# Reading an Interface One Edit at a Time: A Minibinder on a Glucose-Family IIA Domain

The surface considered here poses a mixed chemical problem. Greasy side chains (valine, phenylalanine, methionine, proline) lie beside acidic ones (aspartate, glutamate), with histidines and exposed backbone between them. A binder must cover the greasy parts, answer the negative charge, and satisfy the polar groups it buries.

The target is the IIA domain of a glucose-subfamily PTS system protein from Lactobacillales, a family that relays phosphate during bacterial sugar uptake. The binder is a 64-residue helical minibinder. All structures and outcomes below were computed, not measured, and only experiments could confirm them.

Target sequence: MFGFFKKKEAKKEETKTPVTSVSIEGTLFSPANGKVIAIGEVSDPVFGEKMMGDGYAVVPTDGKIYAPVNGKVTSVFPTKHAIGLLMDNGTEVLLHMGLDTVELKGAPFEIAVTEGQVVTPETLVATVDLDALATAGKDNAMVVVITNMDKIASFAVTELGETTASKAIGTFTTKG

Starting binder sequence: QSYAVKDLFADPIIAARLVEKAKKNPKLRRKVIRYLEELKKVDPEEFEKFKDVYEYLKKIEEKQ

Folding the sequences together gives this model.
Amino acid sequence: MFGFFKKKEAKKEETKTPVTSVSIEGTLFSPANGKVIAIGEVSDPVFGEKMMGDGYAVVPTDGKIYAPVNGKVTSVFPTKHAIGLLMDNGTEVLLHMGLDTVELKGAPFEIAVTEGQVVTPETLVATVDLDALATAGKDNAMVVVITNMDKIASFAVTELGETTASKAIGTFTTKG
Amino acid sequence: QSYAVKDLFADPIIAARLVEKAKKNPKLRRKVIRYLEELKKVDPEEFEKFKDVYEYLKKIEEKQ
């Protein structure tokens, strides 16, 4: 009889789970309407060979660009072609808009967010003049990479091909 | 051809991350060294901001 009434003291201890040793799941989202391609299909080897980290890209059908994470903006590049993001679980993410775009000096890009701003996958972060990129001969792929892979236990892209902005694309777990 | 190093150096936070990765990845390190050598030729004042980084990456490369 007595053993099964010792219920509540054990439950009290379970409420103090140490969060710093727990592996956490995370999700990355599509920044655009378009087509998800594997990171290895990105032509620049710094991205395509995962030198900056693992991820994916989206070839956009329109210029509305959304945050690929739930998190906050840590950096807006002076030349407006890329945005640094930090997720609550400590994952650092780079959104790089097009390839070889620094030389356009921000002309195709209008940034809709500021450093420190909290964002969700439904937050517009930029508008991009895709015709200006095409006229300049630039690849318009929207590259999403995790830049601190040493904190990541696993990463997978679950949705290749046609997508819409804000759709879940990648999943990962952190190291505990 | 790779243009991403130039793109990534445009922001000091991301440039620092790129340099950290270059310490561990020889292929990336050589691309960063090449970019900094070009920067030294075309914009010596800007290169001076990264001179310590450049010399450090060169030391790592020369150990091989």
């Amino acid at each position: 009889m007595f053993g099964f009434f010792k219920k509540k003291e054990a439950k009290k201890e379970e409420t103090k789970t140490p969060v710093t040793s727990v592996s956490i799941e995370g999700t990355l989202f599509s920044p655009a309407n378009g087509k998800v391609i594997a990171i290895g299909e990105v032509s620049d080897p710094v991205f395509g060979e995962k030198m900056m980290g693992d991820g994916y890209a989206v070839v956009p059908t329109d210029g509305k660009i959304y945050a690929p994470v739930n998190g906050k903006v840590t950096s807006v590049f002076p030349t407006k072609h890329a945005i640094g993001l930090l997720m609550d679980n400590g994952t650092e993410v780079l959104l790089h808009m097009g390839l070889d775009t620094v030389e356009l000096k921000g002309a195709p890009f209008e940034i809709a967010v500021t450093e420190g701003q909290v964002v969700t996958p439904e937050t517009l972060v930029a508008t991009v003049d895709l015709d200006a990129l095409a006229t300049a001969g630039k690849d318009n792929a929207m590259v999403v990479v995790i830049t601190n892979m040493d904190k990541i236990a696993s990463f997978a892209v679950t949705e290749l091909g046609e997508t819409t902005a804000s759709k879940a694309i990648g999943t990962f777990t952190t190291k505990g | 051809q790779s243009y991403a190093v130039k793109d990534l150096f445009a922001d000091p936070i991301i440039a620092a991350r790129l340099v950290e990765k270059a310490k561990k990845n020889p292929k990336l390190r050589r691309k960063v060294i090449r970019y900094l050598e070009e920067l030294k030729k075309v914009d010596p004042e800007e290169f001076e901001k990264f001179k310590d980084v450049y010399e450090y990456l060169k030391k790592i490369e020369e150990k091989q």

Each variant was compared with the parent sequence, meaning the best design so far. An edit was carried forward only if its variant was predicted to be better.

## 1. Tyr3Phe + Ala10Glu + Leu28Asp

Tyr3 and Ala10 sat on the binder's first helix, Leu28 on its third. Tyr3 hydrogen-bonded through its backbone to target Asp44 and lay against Asp100; Ala10 touched Phe77; Leu28 covered Val46 and Met51.

The modelled interface deteriorated badly, so the parent sequence stayed. Phe3 held no steady contact, Glu10 came close to the target's Glu103, Asp28 kept only Met51, and the whole binder shifted. Adding acids to an acidic, greasy surface probably hurt, though the three edits cannot be separated.

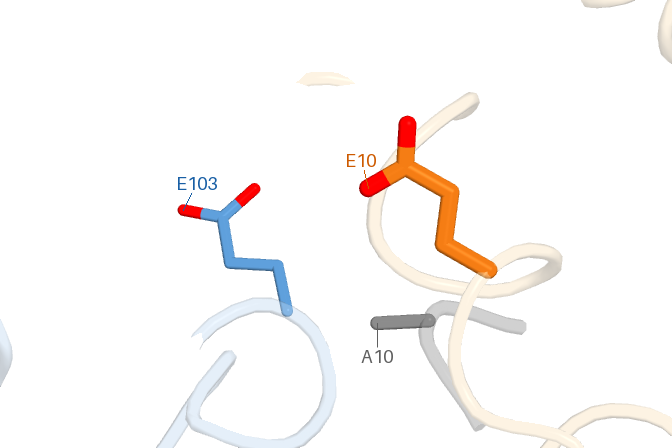
Ala10Glu with target Glu103; old side chain gray, new one orange, target residues blue, the old binder laid onto the new pose. In every panel, a dashed line is a polar contact in that particular model; a bond that most other predictions lack is treated as absent in the text.

## 2. Leu28Val

This edit took Leu28 alone, the third-helix residue resting on target Val46 and Met51, and trimmed it to a smaller greasy side chain.

A large predicted loss followed, and the parent sequence was kept. Val28 still met Met51 but no longer Val46, while Ala10 lost Phe77 and Lys27 its salt bridge with Glu49. The shorter side chain probably filled the greasy patch less well.

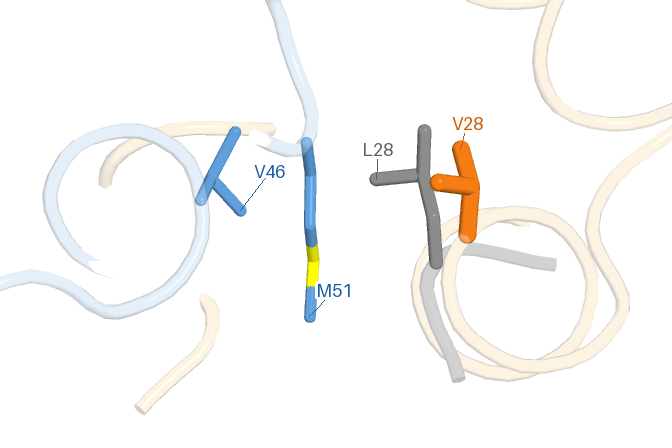
Leu28Val beside target Val46 and Met51.

## 3. Gln1Val + Ser2Arg + Ile14Met

Gln1 and Ser2 belonged to the loop at the start of the chain. Gln1 only grazed target Asp44, whereas Ser2 hydrogen-bonded to it and touched Pro45. Ile14, on the second helix, sat against Phe77 and Leu94.

The modelled interface deteriorated plainly, and nothing was carried forward. Arg2 merely grazed Asp44, Val1 grazed Asp100, and Met14 kept Phe77 but lost Leu94. Lost greasy contact at position 14 may have contributed, but the edits came together.

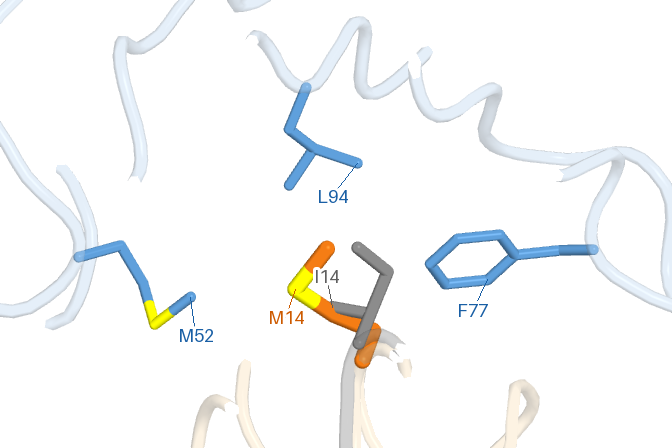
Ile14Met with target Met52, Phe77 and Leu94.

## 4. Lys6Asp + Asp11Asn + Lys27Phe

Lys6, on the first helix, formed salt bridges with target Asp100 and Glu103 and lay along Val102. Asp11, in the following loop, hydrogen-bonded to Ser75 and touched Phe77. Lys27, on the third helix, paired with Glu49 and covered Met51.

By prediction this variant was far weaker, and the parent sequence stood. Asp6 only grazed Val102, Asn11 lost the Ser75 hydrogen bond, and Phe27 gained Pro45 but gave up Glu49. Reversing the charge at position 6, opposite two acids, is a likely part of the trouble.

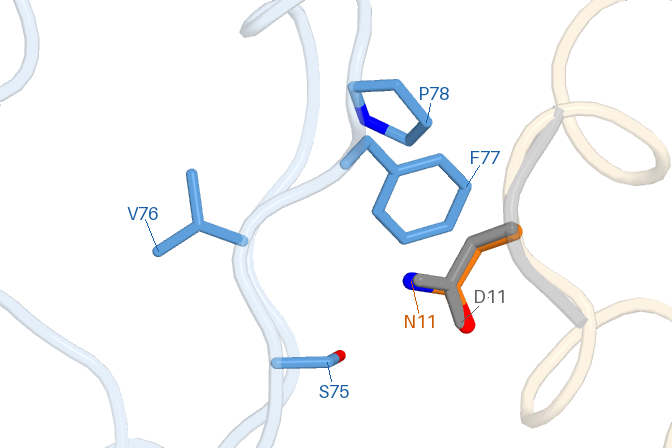
Asp11Asn with target Ser75, Val76, Phe77 and Pro78.

## 5. Lys6Arg

Here the first-helix Lys6, paired with target Asp100 and Glu103 and resting on Val102, gave way to the other strongly basic residue.

The modelled interface neither improved nor deteriorated appreciably, and the parent sequence kept its lysine. Arg6 reproduced every contact of Lys6, and neighbouring Ala4 also came against Asp44. Both side chains carry the positive charge that two nearby acids would favour.

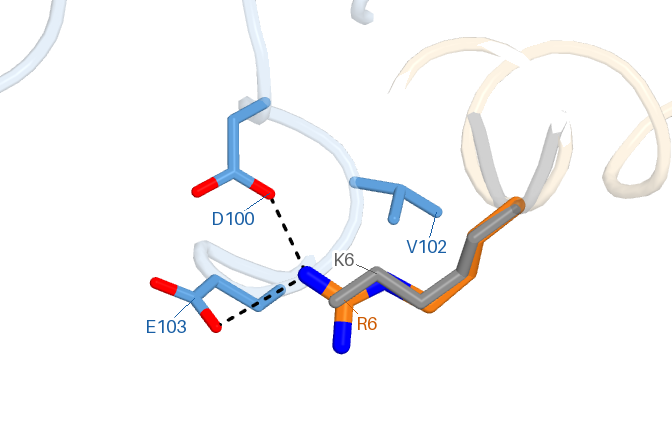
Lys6Arg with target Asp100, Val102 and Glu103.

## 6. Arg17Gly

Arg17, on the second helix, made a salt bridge with target Glu92. Glycine removed the side chain entirely.

The prediction was about level with the parent sequence, which remained in place. Gly17 touched nothing steadily. Nearby, Ile14 lost Leu94, Leu18 lost Met52, and Lys21 lost its hydrogen bond to the backbone of Met52. Those losses would suggest a weaker design, so the contacts do not explain the result; perhaps the exposed salt bridge added little.

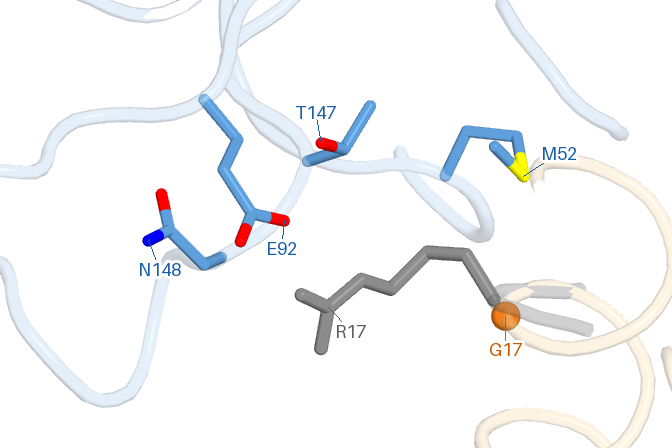
Arg17Gly with target Met52, Glu92, Thr147 and Asn148.

## 7. Tyr3Lys + Lys6Arg + Leu18Val

Tyr3 and Lys6 both faced the target's acidic edge from the first helix: Tyr3 by Asp44 and Asp100, Lys6 by Asp100, Val102 and Glu103. Leu18, on the second helix, covered Met52.

This time the modelled interface improved, and all three edits entered the parent sequence. Lys3 stayed against Asp100 without the old backbone bond to Asp44, Arg6 kept its partners, and Val18 still met Met52. Since Lys6Arg alone had changed little, the gain probably involved the other edits, perhaps the new positive charge near Asp100. No variant isolated them.

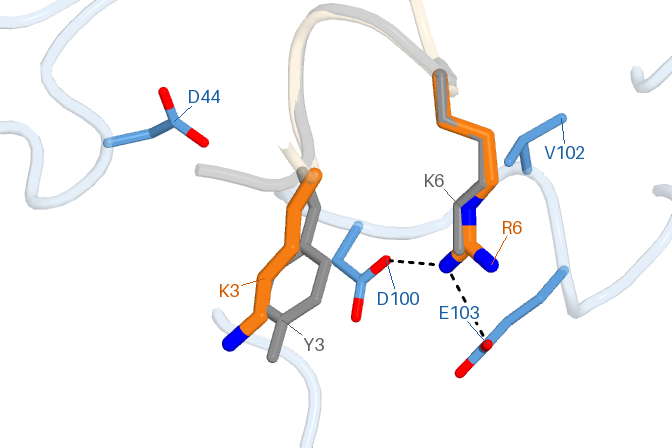
Tyr3Lys and Lys6Arg with target Asp44, Asp100, Val102 and Glu103.

## 8. Ser2Glu

In the new parent sequence, Ser2 in the opening loop merely brushed target Val46. The edit placed a negative charge there.

No appreciable predicted change resulted, and serine was retained. Glu2 held no steady contact. A residue so loosely engaged probably had little to lose.

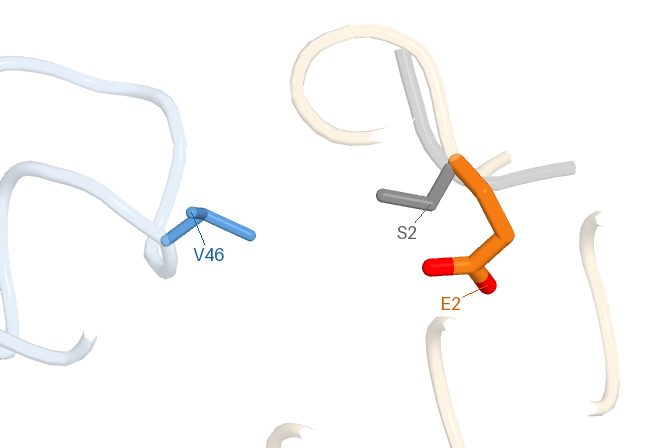
Ser2Glu with target Val46.

## 9. Arg17Glu + Lys27Glu + Leu28Ile

Arg17, on the second helix, paired with target Glu92. On the third, Lys27 paired with Glu49 and covered Met51, while Leu28 lay on Val46 and Met51.

The variant fell far below the parent sequence in the predictions and was dropped. Glu17 rested on Met52, Glu27 touched nothing steadily, Ile28 kept only Met51, and the binder moved. Two bases facing acids had become acids, which offers a plausible cause, but the share of each edit is unknown.

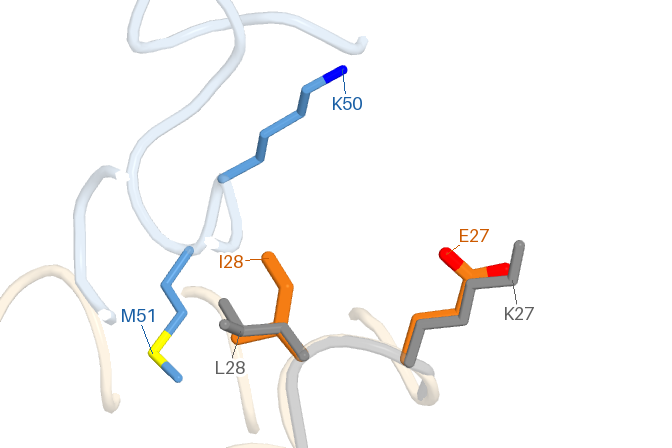
Lys27Glu and Leu28Ile with target Lys50 and Met51, the old binder laid onto the new pose.

## 10. Leu28Val

The edit from the second variant was repeated on the newer parent sequence, where third-helix Leu28 still spanned target Val46 and Met51.

Again the modelled interface deteriorated severely, and leucine stayed. Val28 kept Met51 and lost Val46, as before. This time the binder also shifted: Lys3 left Asp100, and Ala4 lost its backbone bond to Asp44. The smaller side chain again seems too short for both greasy neighbours.

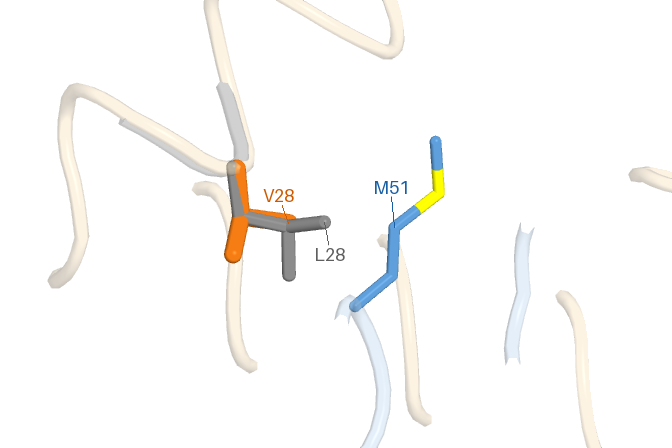
Leu28Val with target Met51, the old binder laid onto the new pose.

## 11. Lys21Arg

Lys21, on the second helix, used its side chain to hydrogen-bond to the backbone of target Met52 and Thr147, and lay against both residues. Arginine kept the charge but added bulk.

Predicted binding dropped steeply, so lysine was kept. Arg21 retained both hydrogen bonds and lost only its packing against Thr147. That is a small change for so large a drop; a tight fit around the bulkier group is one possibility.

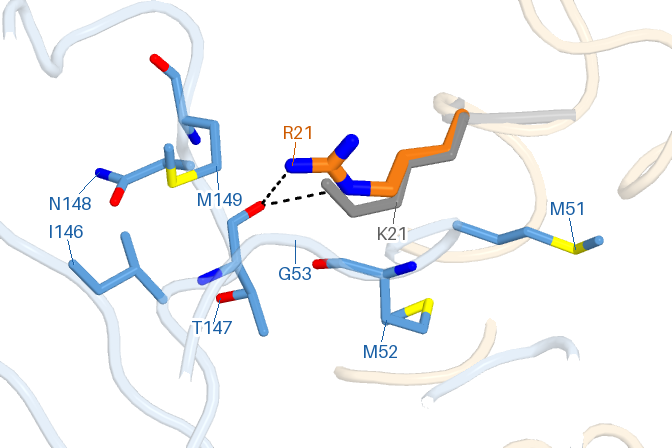
Lys21Arg with target Met51, Met52, Gly53, Ile146, Thr147, Asn148 and Met149.

## 12. Ala10Gln

Ala10, on the first helix, touched only target Phe77. Glutamine offered a longer, polar, uncharged side chain.

The modelled interface improved, and Gln10 joined the parent sequence. It reached Phe77, Thr79, His81 and Val102, although Arg6 lost its salt bridge with Glu103 and Asp7 its hydrogen bond to His96. The broader contact over a mixed greasy and polar surface probably outweighed those losses.

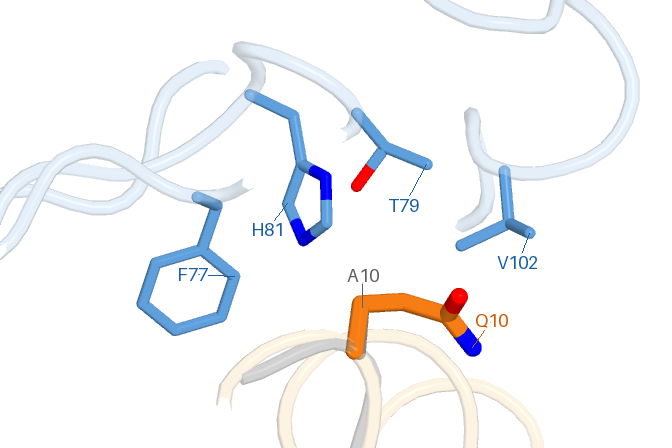
Ala10Gln with target Phe77, Thr79, His81 and Val102.

## 13. Asp7Tyr + Lys21Tyr + Asn25Asp

Asp7, on the first helix, bonded through its backbone to target His81 and through its side chain to the backbone of Asp100. Lys21, on the second, bonded to the backbone of Met52 and Thr147. Asn25, in a loop, grazed Met51.

The prediction collapsed: the model could not place this variant reliably, and the parent sequence held. New contacts therefore cannot be read. Two compact polar anchors had become bulky aromatics, a plausible but unisolated cause.

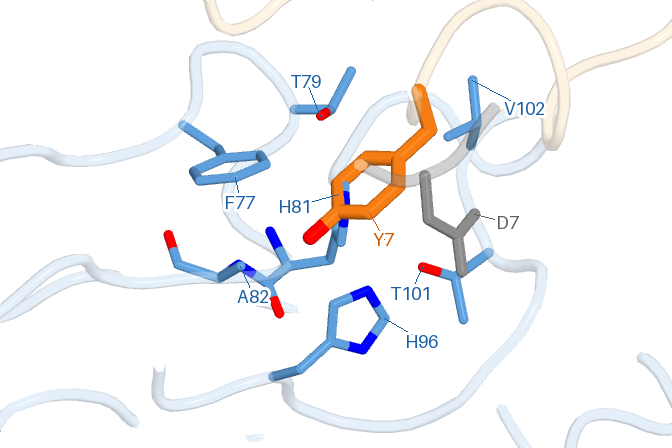
Asp7Tyr with target Phe77, Thr79, His81, Ala82, His96, Thr101 and Val102, the variant laid onto the earlier design's pose.

## 14. Val5Tyr + Asn25Gln + Leu28Ile

Val5, on the first helix, grazed target Val46, and loop residue Asn25 grazed Met51. Leu28, on the third helix, covered both.

The modelled interface deteriorated greatly, and none of the edits survived. The binder settled differently, Tyr5 and Gln25 lacked steady contacts, and Ile28 only skimmed Met51. Isoleucine's different shape may have suited the patch poorly, but the other edits could also have moved the binder.

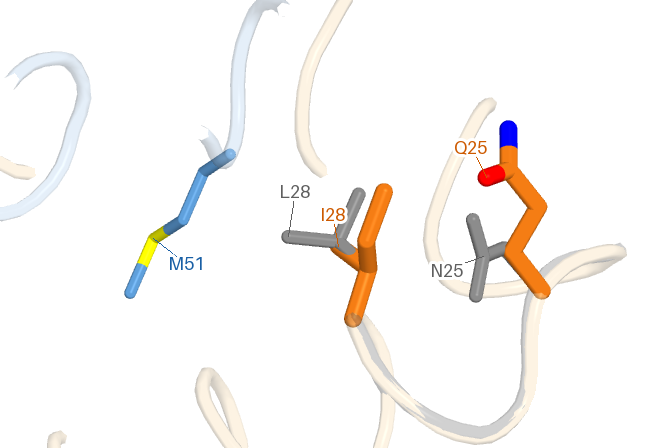
Asn25Gln and Leu28Ile with target Met51, the old binder laid onto the new pose.

## 15. Lys21Arg

This edit returned to second-helix Lys21, bound to the backbone of target Met52 and Thr147, now with Gln10 in the parent sequence.

The outcome was once more a large predicted loss, and lysine remained. Arg21 kept every listed contact, including Thr147, and Asp7 even regained His96. The contacts therefore do not explain the drop; strain from arginine's bulk is only a guess.

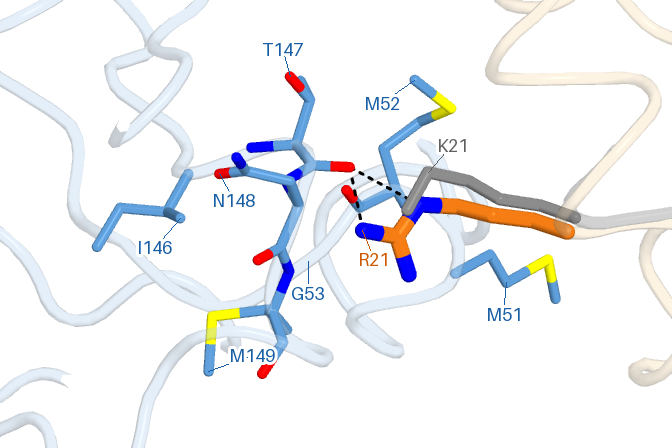
Lys21Arg, on the later parent sequence, with target Met51, Met52, Gly53, Ile146, Thr147, Asn148 and Met149.

## 16. Arg17Trp

Arg17, on the second helix, still paired with target Glu92. Tryptophan replaced its charge with a large aromatic ring system.

Predicted binding worsened markedly, and arginine was kept. Trp17 lay against Glu92 and Thr147, while Ile14 lost Leu94 and Lys21 its bond to the backbone of Met52. Because glycine had been tolerated here in the starting design, bulk seems a likelier culprit than the missing salt bridge.

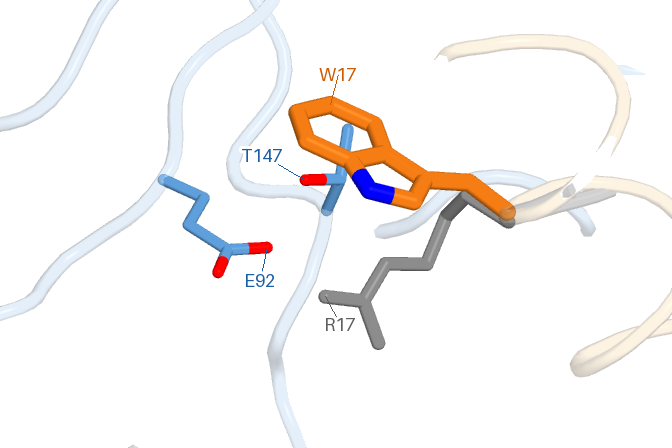
Arg17Trp with target Glu92 and Thr147.

## 17. Arg6Met + Ile13Tyr + Lys27Asn

Arg6, on the first helix, paired with target Asp100 and lay on Val102. Ile13, on the second, grazed Thr74 and Ser75. Lys27, on the third, paired with Glu49 and covered Met51.

The modelled interface broke down, with no dependable placement of the binder, and the parent sequence was unchanged. Two positive charges facing acids had gone, a reasonable suspect, though Ile13Tyr may also have mattered.

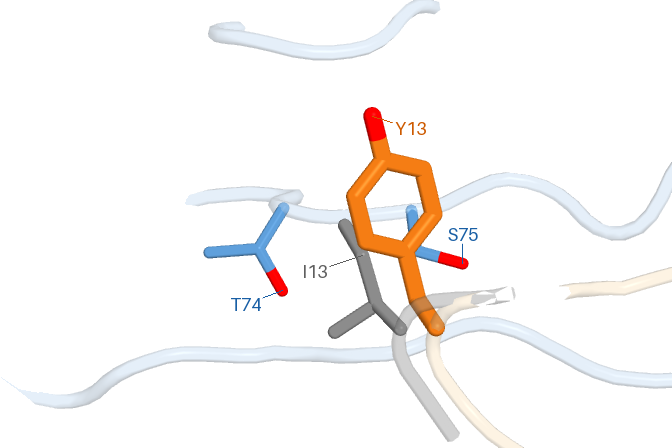
Ile13Tyr with target Thr74 and Ser75, the variant laid onto the earlier design's pose.

## 18. Val5Arg + Gln10His + Lys21Met

Val5 and Gln10 sat on the first helix, the former grazing target Val46, the latter spread over Phe77, Thr79, His81 and Val102. Lys21, on the second, held the backbone of Met52 and Thr147.

The model again lost a trustworthy arrangement, a large predicted deterioration, and all three edits were dropped. Methionine cannot supply lysine's charge or hydrogen bonds, which may be part of the reason; the edits were not tested separately.

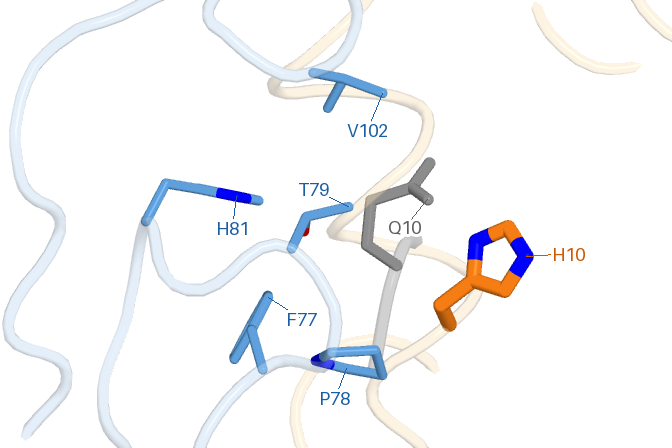
Gln10His with target Phe77, Pro78, Thr79, His81 and Val102, the variant laid onto the earlier design's pose.

## The best design

The best design was the Ala10Gln variant, which carried Tyr3Lys + Lys6Arg + Ala10Gln + Leu18Val relative to the start. Its modelled interface was far better than the starting one.

Final binder sequence: QSKAVRDLFQDPIIAARVVEKAKKNPKLRRKVIRYLEELKKVDPEEFEKFKDVYEYLKKIEEKQ

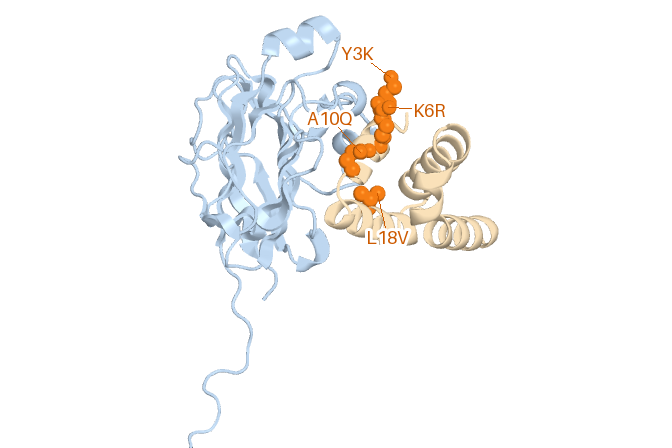
The whole final complex, target pale blue and binder pale orange, with side chains that differ from the start as orange spheres.

## What this target wants from a binder

The predictions favored leucine at binder position 28, over target Val46 and Met51. Valine alone failed twice, and isoleucine and aspartate failed in combinations. They also favored lysine at position 21, by the backbone of Met52 and Thr147: even arginine alone hurt twice, for reasons the contacts leave open.

At position 10, a long, neutral, polar glutamine suited the surface around Phe77, Thr79, His81 and Val102. Glutamate and histidine appeared only in failed combinations. Position 6 accepted either lysine or arginine opposite Asp100, while lysine at position 3 came with an improvement but was never isolated. A basic residue at position 27, near Glu49, looks sensible, though every replacement there was tested alongside other edits. The same doubt covers keeping Asp7, Asp11 and Ile14.

Position 17 tolerated glycine in the starting design but not tryptophan later, so bulk is the thing to avoid there. Position 2 appeared permissive. Overall, the predictions favored positive charge toward the acidic edge, well-fitted greasy contact at the methionines, and caution with added acids or large aromatics at established contacts.